# Substitutions in a minibinder for an Aspergillus short-chain dehydrogenase/reductase

The target, a short-chain dehydrogenase/reductase (SDR) from Aspergillus, or possibly one domain of it: MACKVTGTAFITGAASGIGKATALKFAEQGITSLALVDVNLAQLEGTRDELRNTFPHIETEIMQVDVTNEASVNEAIKKTVTRFGRIDIAVNSAGISGIPTKTHELSLQEWQKVIDINQTGLWLCQRGVIQQMLTQEWVS

The starting design, a 71-residue minibinder: MKKRRKFILVPIYSSDDVDEKAKELRDKGFNVDVLEISVSPNEKFYLLLISPSDDDDDEDDLLKLFLFLFG

Modelled complex:
């Protein structure tokens, strides 16, 4: 059976890899509102352009965000809500494929940054989106 | 009487044993759909689209699901 995906999706790591493939799959399955987050703005523009070319009615909001920056993560969530009204679907794929191949050549600081992205960045995005969704689940 | 839209959380798995994971979540009362994505010809990932059933307090379900998946 075809899975229908509707509403607004917030996708981190959306410029490449798993996040980009997720965005394309969601559009293929029917979503029309995508908030796309990554540190690489040029590659995010590529994802947006590919989505627009393949799915003419897709609405995207791209946001350059370092997921280890709490204020930037919170701002991205706020911009998503301003543009689309809510967040219905959360995909946090930032850092999943980001381990450097030459770990023995990393300084401690470079290694700490890799860990920070994979743990702190994931947590900040998950927490922020959950906090937003909890607000949306209750009518005040 | 306005219905609110349900939340959907999407964990990502790299193995094809997602049917067992989906069954575990369905046994816990969640709705689960599975989508396959291909990043490259030899690199596939599986998305579990998980939402609460229609009959319960969505706030408690969202927090329980978050803790089960990420805690």
């Amino acid at each position: 059976m075809a899975c229908k995906v509707t509403g607004t999706a917030f996708i981190t790591g959306a410029a490449s890899g798993i996040g980009k493939a997720t965005a394309l799959k969601f559009a293929e399955q029917g979503i029309t509102s995508l908030a796309l987050v990554d540190v690489n703005l040029a590659q995010l523009e590529g994802t947006r352009d590919e989505l627009r070319n393949t799915f003419p009615h897709i609405e995207t909001e791209i946001m350059q965000v370092d997921v280890t920056n709490e204020a930037s993560v919170n701002e991205a969530i706020k911009k998503t809500v301003t543009r689309f009204g809510r967040i219905d679907i959360a995909v946090n794929s930032a850092g999943i494929s980001g381990i450097p191949t030459k770990t023995h050549e990393l300084s401690l600081q470079e290694w700490q940054k890799v860990i920070d992205i994979n743990q702190t960045g994931l947590w900040l995005c998950q927490r922020g989106v959950i906090q937003q969704m909890l607000t949306q689940e209750w009518v005040s | 009487m306005k219905k609110r839209r349900k939340f959907i959380l999407v964990p990502i798995y790299s193995s094809d044993d997602v049917d067992e994971k989906a069954k575990e979540l369905r046994d816990k009362g969640f709705n689960v759909d599975v989508l396959e994505i291909s990043v490259s010809p030899n690199e596939k990932f599986y998305l579990l689209l998980i939402s609460p059933s229609d009959d319960d307090d969505d706030e408690d379900d969202l927090l329980k699901l978050f803790l089960f998946l990420f805690g």

The site centered on a target strand, Ile89 to Asn92, which paired with the binder's first strand through backbone hydrogen bonds. On one side, the binder's sheet covered a target helix bearing Ile18, Ala21, Thr22, Lys25 and Phe26. On the other, the binder's second helix lay against a target helix bearing Gln126, Ile130 and Leu134.

Nothing was tested in a laboratory, so all structures and binding effects here are computed predictions. Each mutant was made from the incumbent, the best design up to that point, and compared with it.

Mutant 1. L47F put an aromatic ring in the binder's third strand, where Leu47 had rested against the target's Thr22 and Phe26. The mutant ranked far worse than the starting design. It could not be placed reliably on the target, so there were no new contacts to inspect. Possibly the rigid ring was too bulky for the space between sheet and helix.

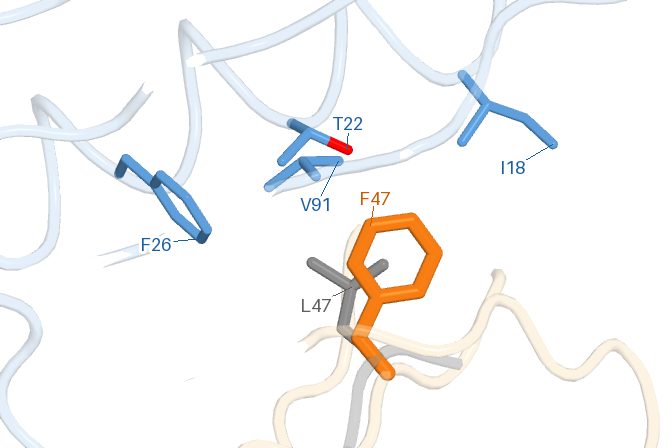
L47F, with the old side chain in gray, the new one in orange, and target residues Ile18, Thr22, Phe26 and Val91 in blue. Throughout, dashed lines are the polar contacts of just the one model drawn; the text follows the consensus of the predictions, so the two can differ.

Mutant 2. L47I and L49I changed the same leucine and its strand neighbor Leu49, which had grazed the target's Cys3 and Val5. The pair was predicted to diminish binding. Ile47 kept the target's Thr22 but lost Phe26, Ile49 made the same faint contacts as before, and binder Leu35 lost target Cys3. Isoleucine branches closer to the backbone than leucine, which may have shortened the reach of position 47, although either substitution could have been responsible.

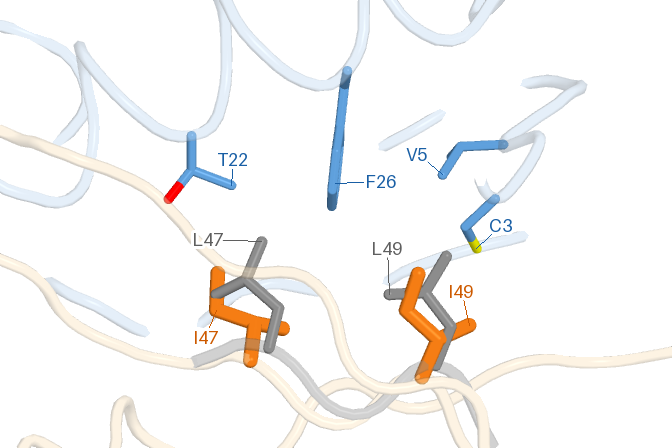
L47I and L49I beside target residues Cys3, Val5, Thr22 and Phe26.

Mutant 3. V10I came with E36Q. The binder's Val10 had formed a backbone hydrogen bond with target Ala90 and touched Val91, while its Glu36 had only brushed target Lys25. This mutant ranked worse. Ile10 kept valine's contacts and added the target's Phe26 and Ile89, Gln36 stayed peripheral, and binder Leu35 again lost target Cys3. The contacts did not clearly explain the decline, but extra hydrophobic contact was evidently no guarantee of a better design.

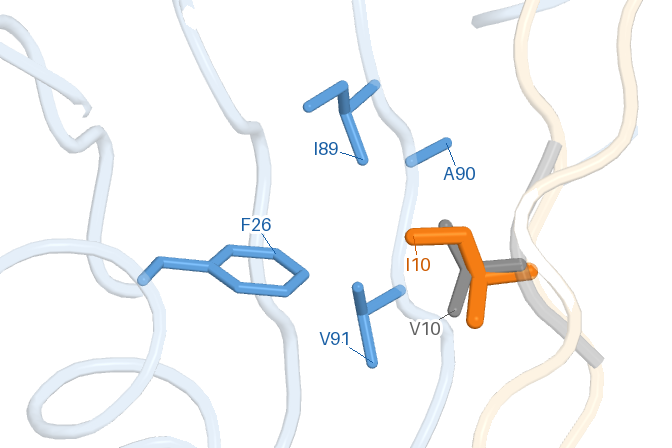
V10I with target residues Phe26, Ile89, Ala90 and Val91.

Mutant 4. I12L and I37L reshaped two binder side chains: Ile12 had met the target's Ile18, and Ile37 its Ala21 and Lys25. Predicted binding diminished. Leu12 added target Ile96, whereas Leu37 held Lys25 but let go of Ala21. Elsewhere, binder Phe66 gained target Arg127, and binder Leu35 lost Cys3. A poorer fit against the small Ala21 was a plausible cause, though I37L was not tried alone.

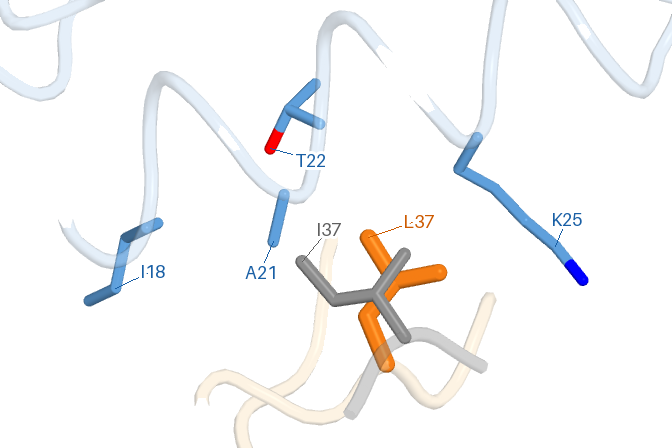
I37L facing target residues Ile18, Ala21, Thr22 and Lys25.

Mutant 5. D17N altered a residue of the binder's first helix with no lasting target contact, and L62I altered one in its second helix that had leaned on the target's Ile130 and Leu134. The ranking was essentially unchanged, so the starting design remained the incumbent. Ile62 kept both partners and Asn17 stayed out of the interface, while binder Arg4 lost target Trp138. This hydrophobic patch apparently accepted either branching pattern.

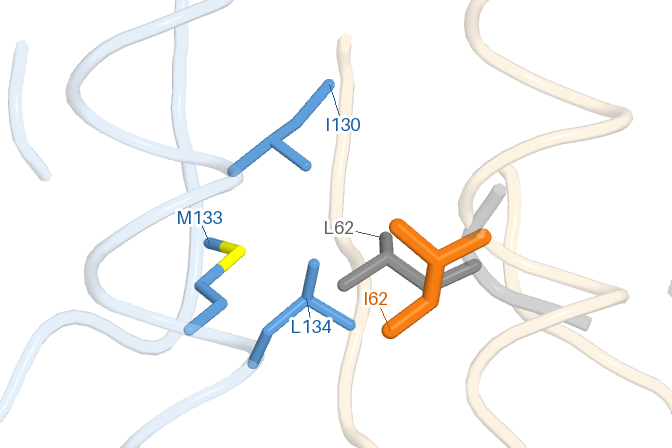
L62I with target residues Ile130, Met133 and Leu134.

Mutant 6. E59P placed proline near the start of the binder's second helix, where Glu59 had touched the target's Leu134. It was predicted neither to boost nor to diminish binding appreciably. Pro59 had no persistent partner on the target, suggesting that the glutamate's contact was dispensable. Proline is also often tolerated in the first turn of a helix.

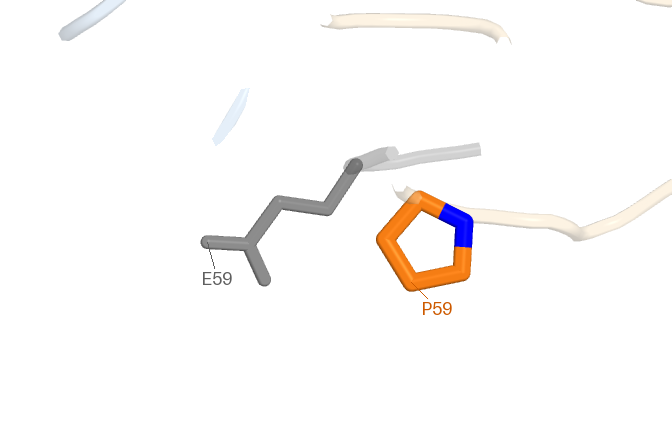
E59P, with the old binder overlaid on the new pose and no target residue near enough to draw.

Mutant 7. I37Q and E59M replaced the binder residues that had contacted the target's Ala21 and Lys25, and its Leu134, respectively. The result ranked far worse. No trustworthy arrangement of the complex emerged. Since position 59 had just tolerated proline, suspicion fell on Gln37, whose polar amide would be a poor match for an alanine and the hydrocarbon stem of a lysine. A role for the methionine could not be excluded.

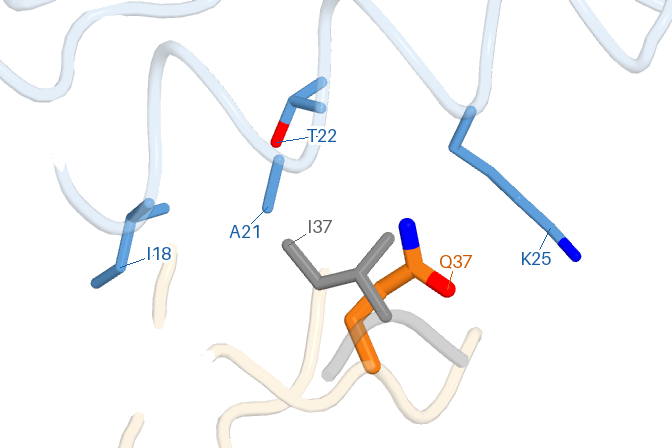
I37Q with target residues Ile18, Ala21, Thr22 and Lys25.

Mutant 8. V10K and E36N changed the binder valine beside target Ala90 and Val91, and the glutamate that had skimmed target Lys25. Together they were predicted to diminish binding. The binder shifted, with Lys10 giving up valine's contacts for target Leu122 and Asn36 remaining marginal. The binder's Lys2, Lys3 and Lys6 found the target's Ser140, Val139 and Asp88, respectively, but binder Leu47 lost target Phe26. A long, charged side chain probably could not settle into valine's hydrophobic seat.

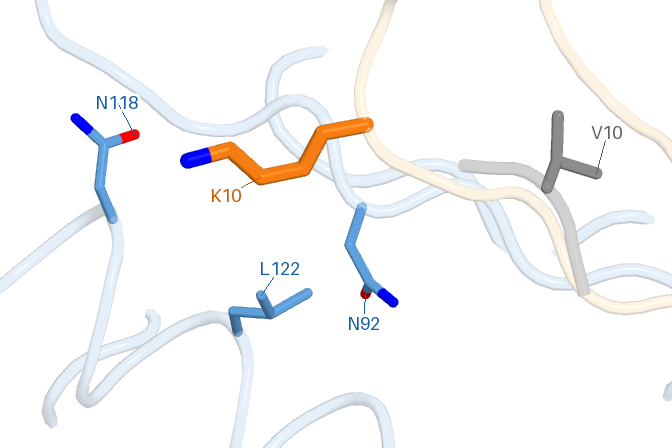
V10K with target residues Asn92, Asn118 and Leu122, the old binder overlaid on the new pose.

Mutant 9. D58S removed a binder charge that had sat near the similarly negative target Glu137, and E59I replaced the glutamate that had touched target Leu134. The mutant ranked about level with the incumbent. Ser58 made no steady contact, Ile59 just reached target Trp138, and the binder's Leu35 and Phe70 lost the target's Cys3 and Gln126. Either the repulsion mattered little or the losses offset its removal.

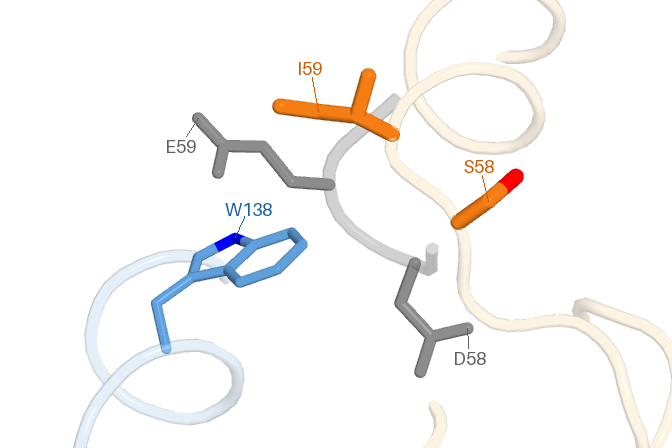
D58S and E59I with target residue Trp138, the old binder overlaid on the new pose.

Mutant 10. I12W greatly enlarged a first-strand residue of the binder that had lain against target Ile18. Predicted binding hardly moved. Trp12 kept Ile18 and also reached target Ile96, while binder Lys2 picked up target Val139. There seemed to be room for bulk here, but little reward for it.

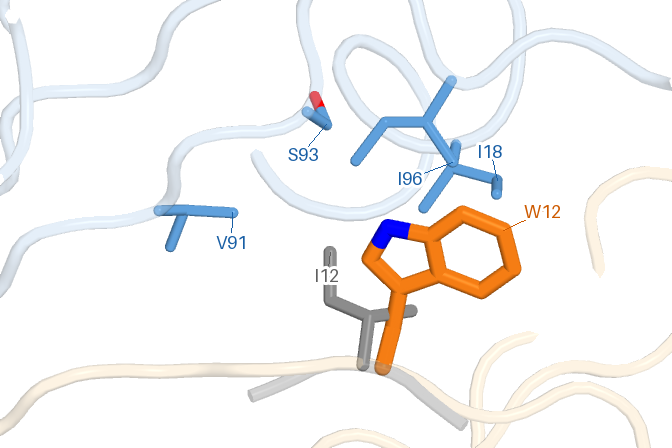
I12W among target residues Ile18, Val91, Ser93 and Ile96.

Mutant 11. D33L put a hydrophobic residue in the binder's second strand, where Asp33 had contacted target Cys3. It ranked about the same, leaving the starting design in place. Leu33 made only glancing contact with the target's Lys4 and Val5. Binder Leu49 settled against Val5 as binder Leu35 lost Cys3, so small gains and losses may have canceled.

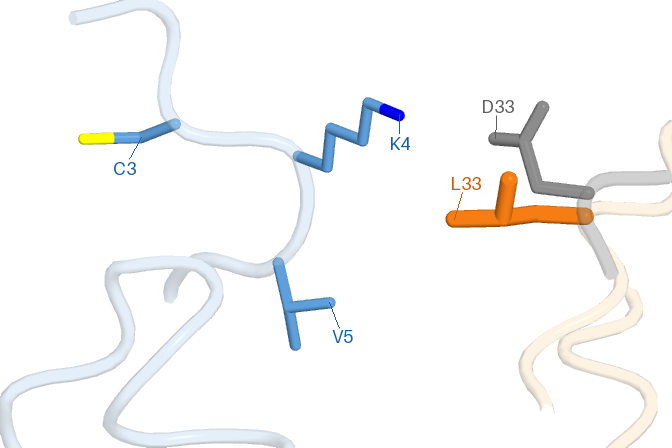
D33L beside target residues Cys3, Lys4 and Val5.

Mutant 12. F7V and L9A shrank two side chains in the binder's first strand. Phe7 had lightly touched the target's Asp88 and Met133, and Leu9 had sat against its Ile130 and Met133. The pair was predicted to boost binding, and this mutant became the incumbent. Val7 now made backbone hydrogen bonds with target Asp88 and Ala90 and touched Ile89, formerly the job of binder Ile8. Ala9 took over binder Val10's contacts with target Ala90 and Val91, and Ile8 now faced target Ile130 and Met133. In effect, the strand had slid by one residue. Binder Phe66 also gained target Arg127, while the binder's Arg4 and Leu47 lost the target's Trp138 and Thr22. Smaller side chains may have let the strands pair more comfortably in this register, though neither substitution could be credited alone.

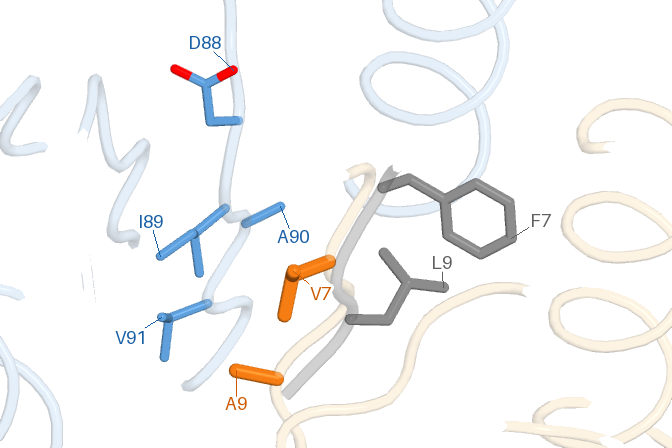
F7V and L9A with target residues Asp88, Ile89, Ala90 and Val91, the old binder overlaid on the new pose.

Mutant 13. L69M, made with F7V and L9A in place, changed a residue of the binder's second helix that had scarcely reached target Gln126. The ranking held steady, and the substitution was not kept. Met69 made fuller contact with Gln126, but a nonpolar chain against a polar glutamine probably offered little.

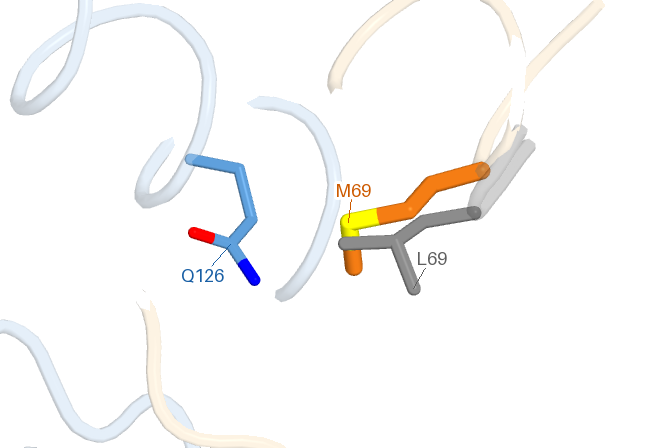
L69M next to target residue Gln126.

Mutant 14. V7F restored phenylalanine where binder Val7 had paired with target Asp88 and Ala90 and touched Ile89, and I8T replaced the isoleucine lying against target Ile130 and Met133. The mutant ranked worse than the incumbent. Phe7 preserved valine's contacts, but Thr8 lost isoleucine's and merely grazed the target's Ala90 and Gln126. That pointed to the small, polar threonine leaving a hydrophobic patch uncovered, although the larger ring might also have cost something.

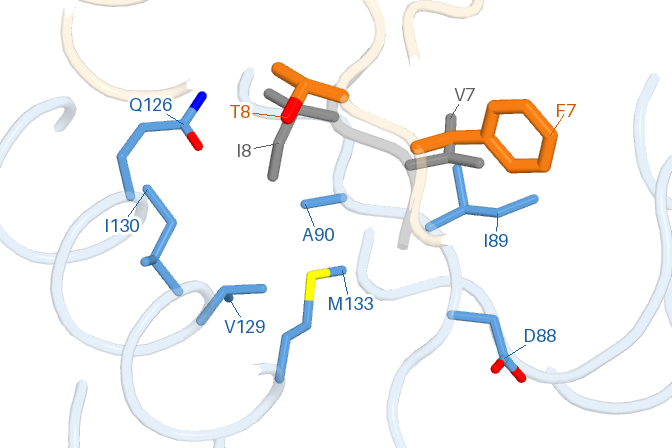
V7F and I8T with target residues Asp88, Ile89, Ala90, Gln126, Val129, Ile130 and Met133.

Mutant 15. L63I changed a leucine in the binder's second helix that had been at the fringe of target Leu134. No real change in binding was predicted, and the incumbent stood. Ile63 was just as peripheral, which likely explained why its shape mattered so little.

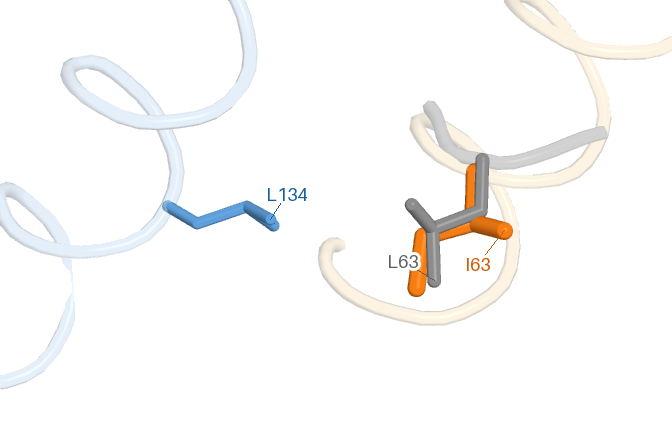
L63I near target residue Leu134.

Mutant 16. K6E reversed a charge in the loop before the binder's first strand. In the incumbent, Lys6 had touched target Met133 and formed a salt bridge with target Glu137. The mutant ranked better and became the new incumbent. Glu6 kept Met133, formed a salt bridge with target Arg86 and hydrogen-bonded to target Gln136. Nearby, binder Lys3 made a backbone hydrogen bond with target Val139, and binder Arg4 bonded to the backbone of target Met133 and regained Trp138. The binder's Phe66 and Phe70 lost target Trp123, and Phe70 also lost Leu122. The new polar network probably anchored the loop well enough to outweigh those losses.

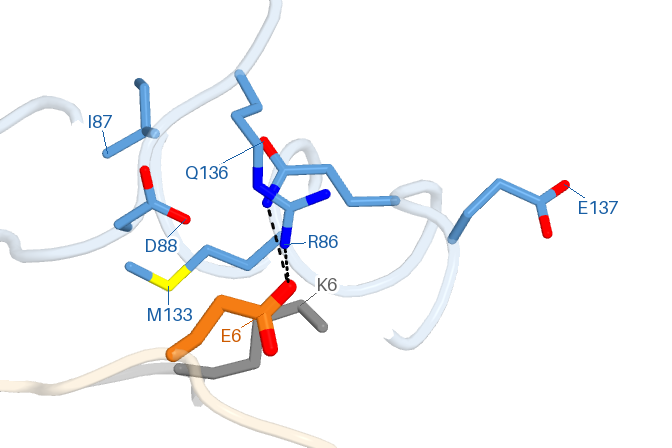
K6E with target residues Arg86, Ile87, Asp88, Met133, Gln136 and Glu137.

The best design overall was mutant 16, carrying K6E, F7V and L9A. It ranked far better than the starting design, and its interface was predicted with confidence.

Its sequence: MKKRREVIAVPIYSSDDVDEKAKELRDKGFNVDVLEISVSPNEKFYLLLISPSDDDDDEDDLLKLFLFLFG

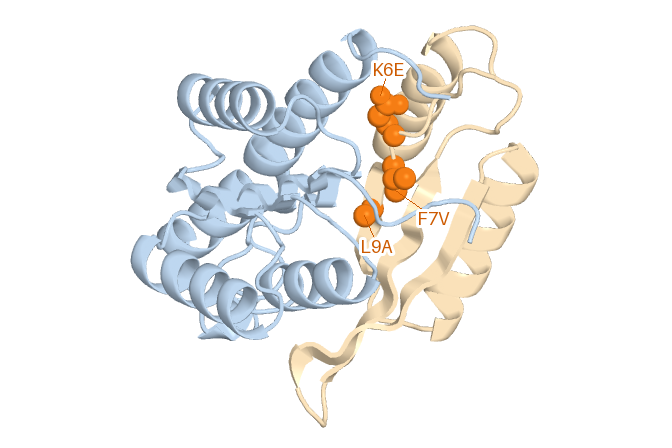
The whole final complex, with the target in pale blue, the binder in pale orange and the side chains changed by K6E, F7V and L9A as orange spheres.

Against this target, the predictions favored a binder strand whose backbone paired with the target's Asp88 and Ala90. That worked best with compact Val7 and Ala9 toward the target's Ile89 and Val91, and hydrophobic Ile8 toward its Met133. Just before the strand, they favored glutamate over lysine at binder position 6, within reach of target Arg86 and Gln136, with the preceding loop running along the target's Trp138 to Ser140.

On the flanks, the favored design kept hydrophobic side chains against both target helices: binder Ile37 against the target's Ala21 and Lys25, Leu47 against its Phe26, and Leu62 and Phe66 around its Ile130. The predictions argued against an aromatic ring at binder position 47. Less certainly, because these came in pairs of substitutions, they also disfavored polar residues at 8 and 37, altered branching at 37 and 47, and larger residues at 10 in the original register. Changes at binder positions 33, 58, 59, 63 and 69, or extra bulk at 12, brought no predicted gain in binding.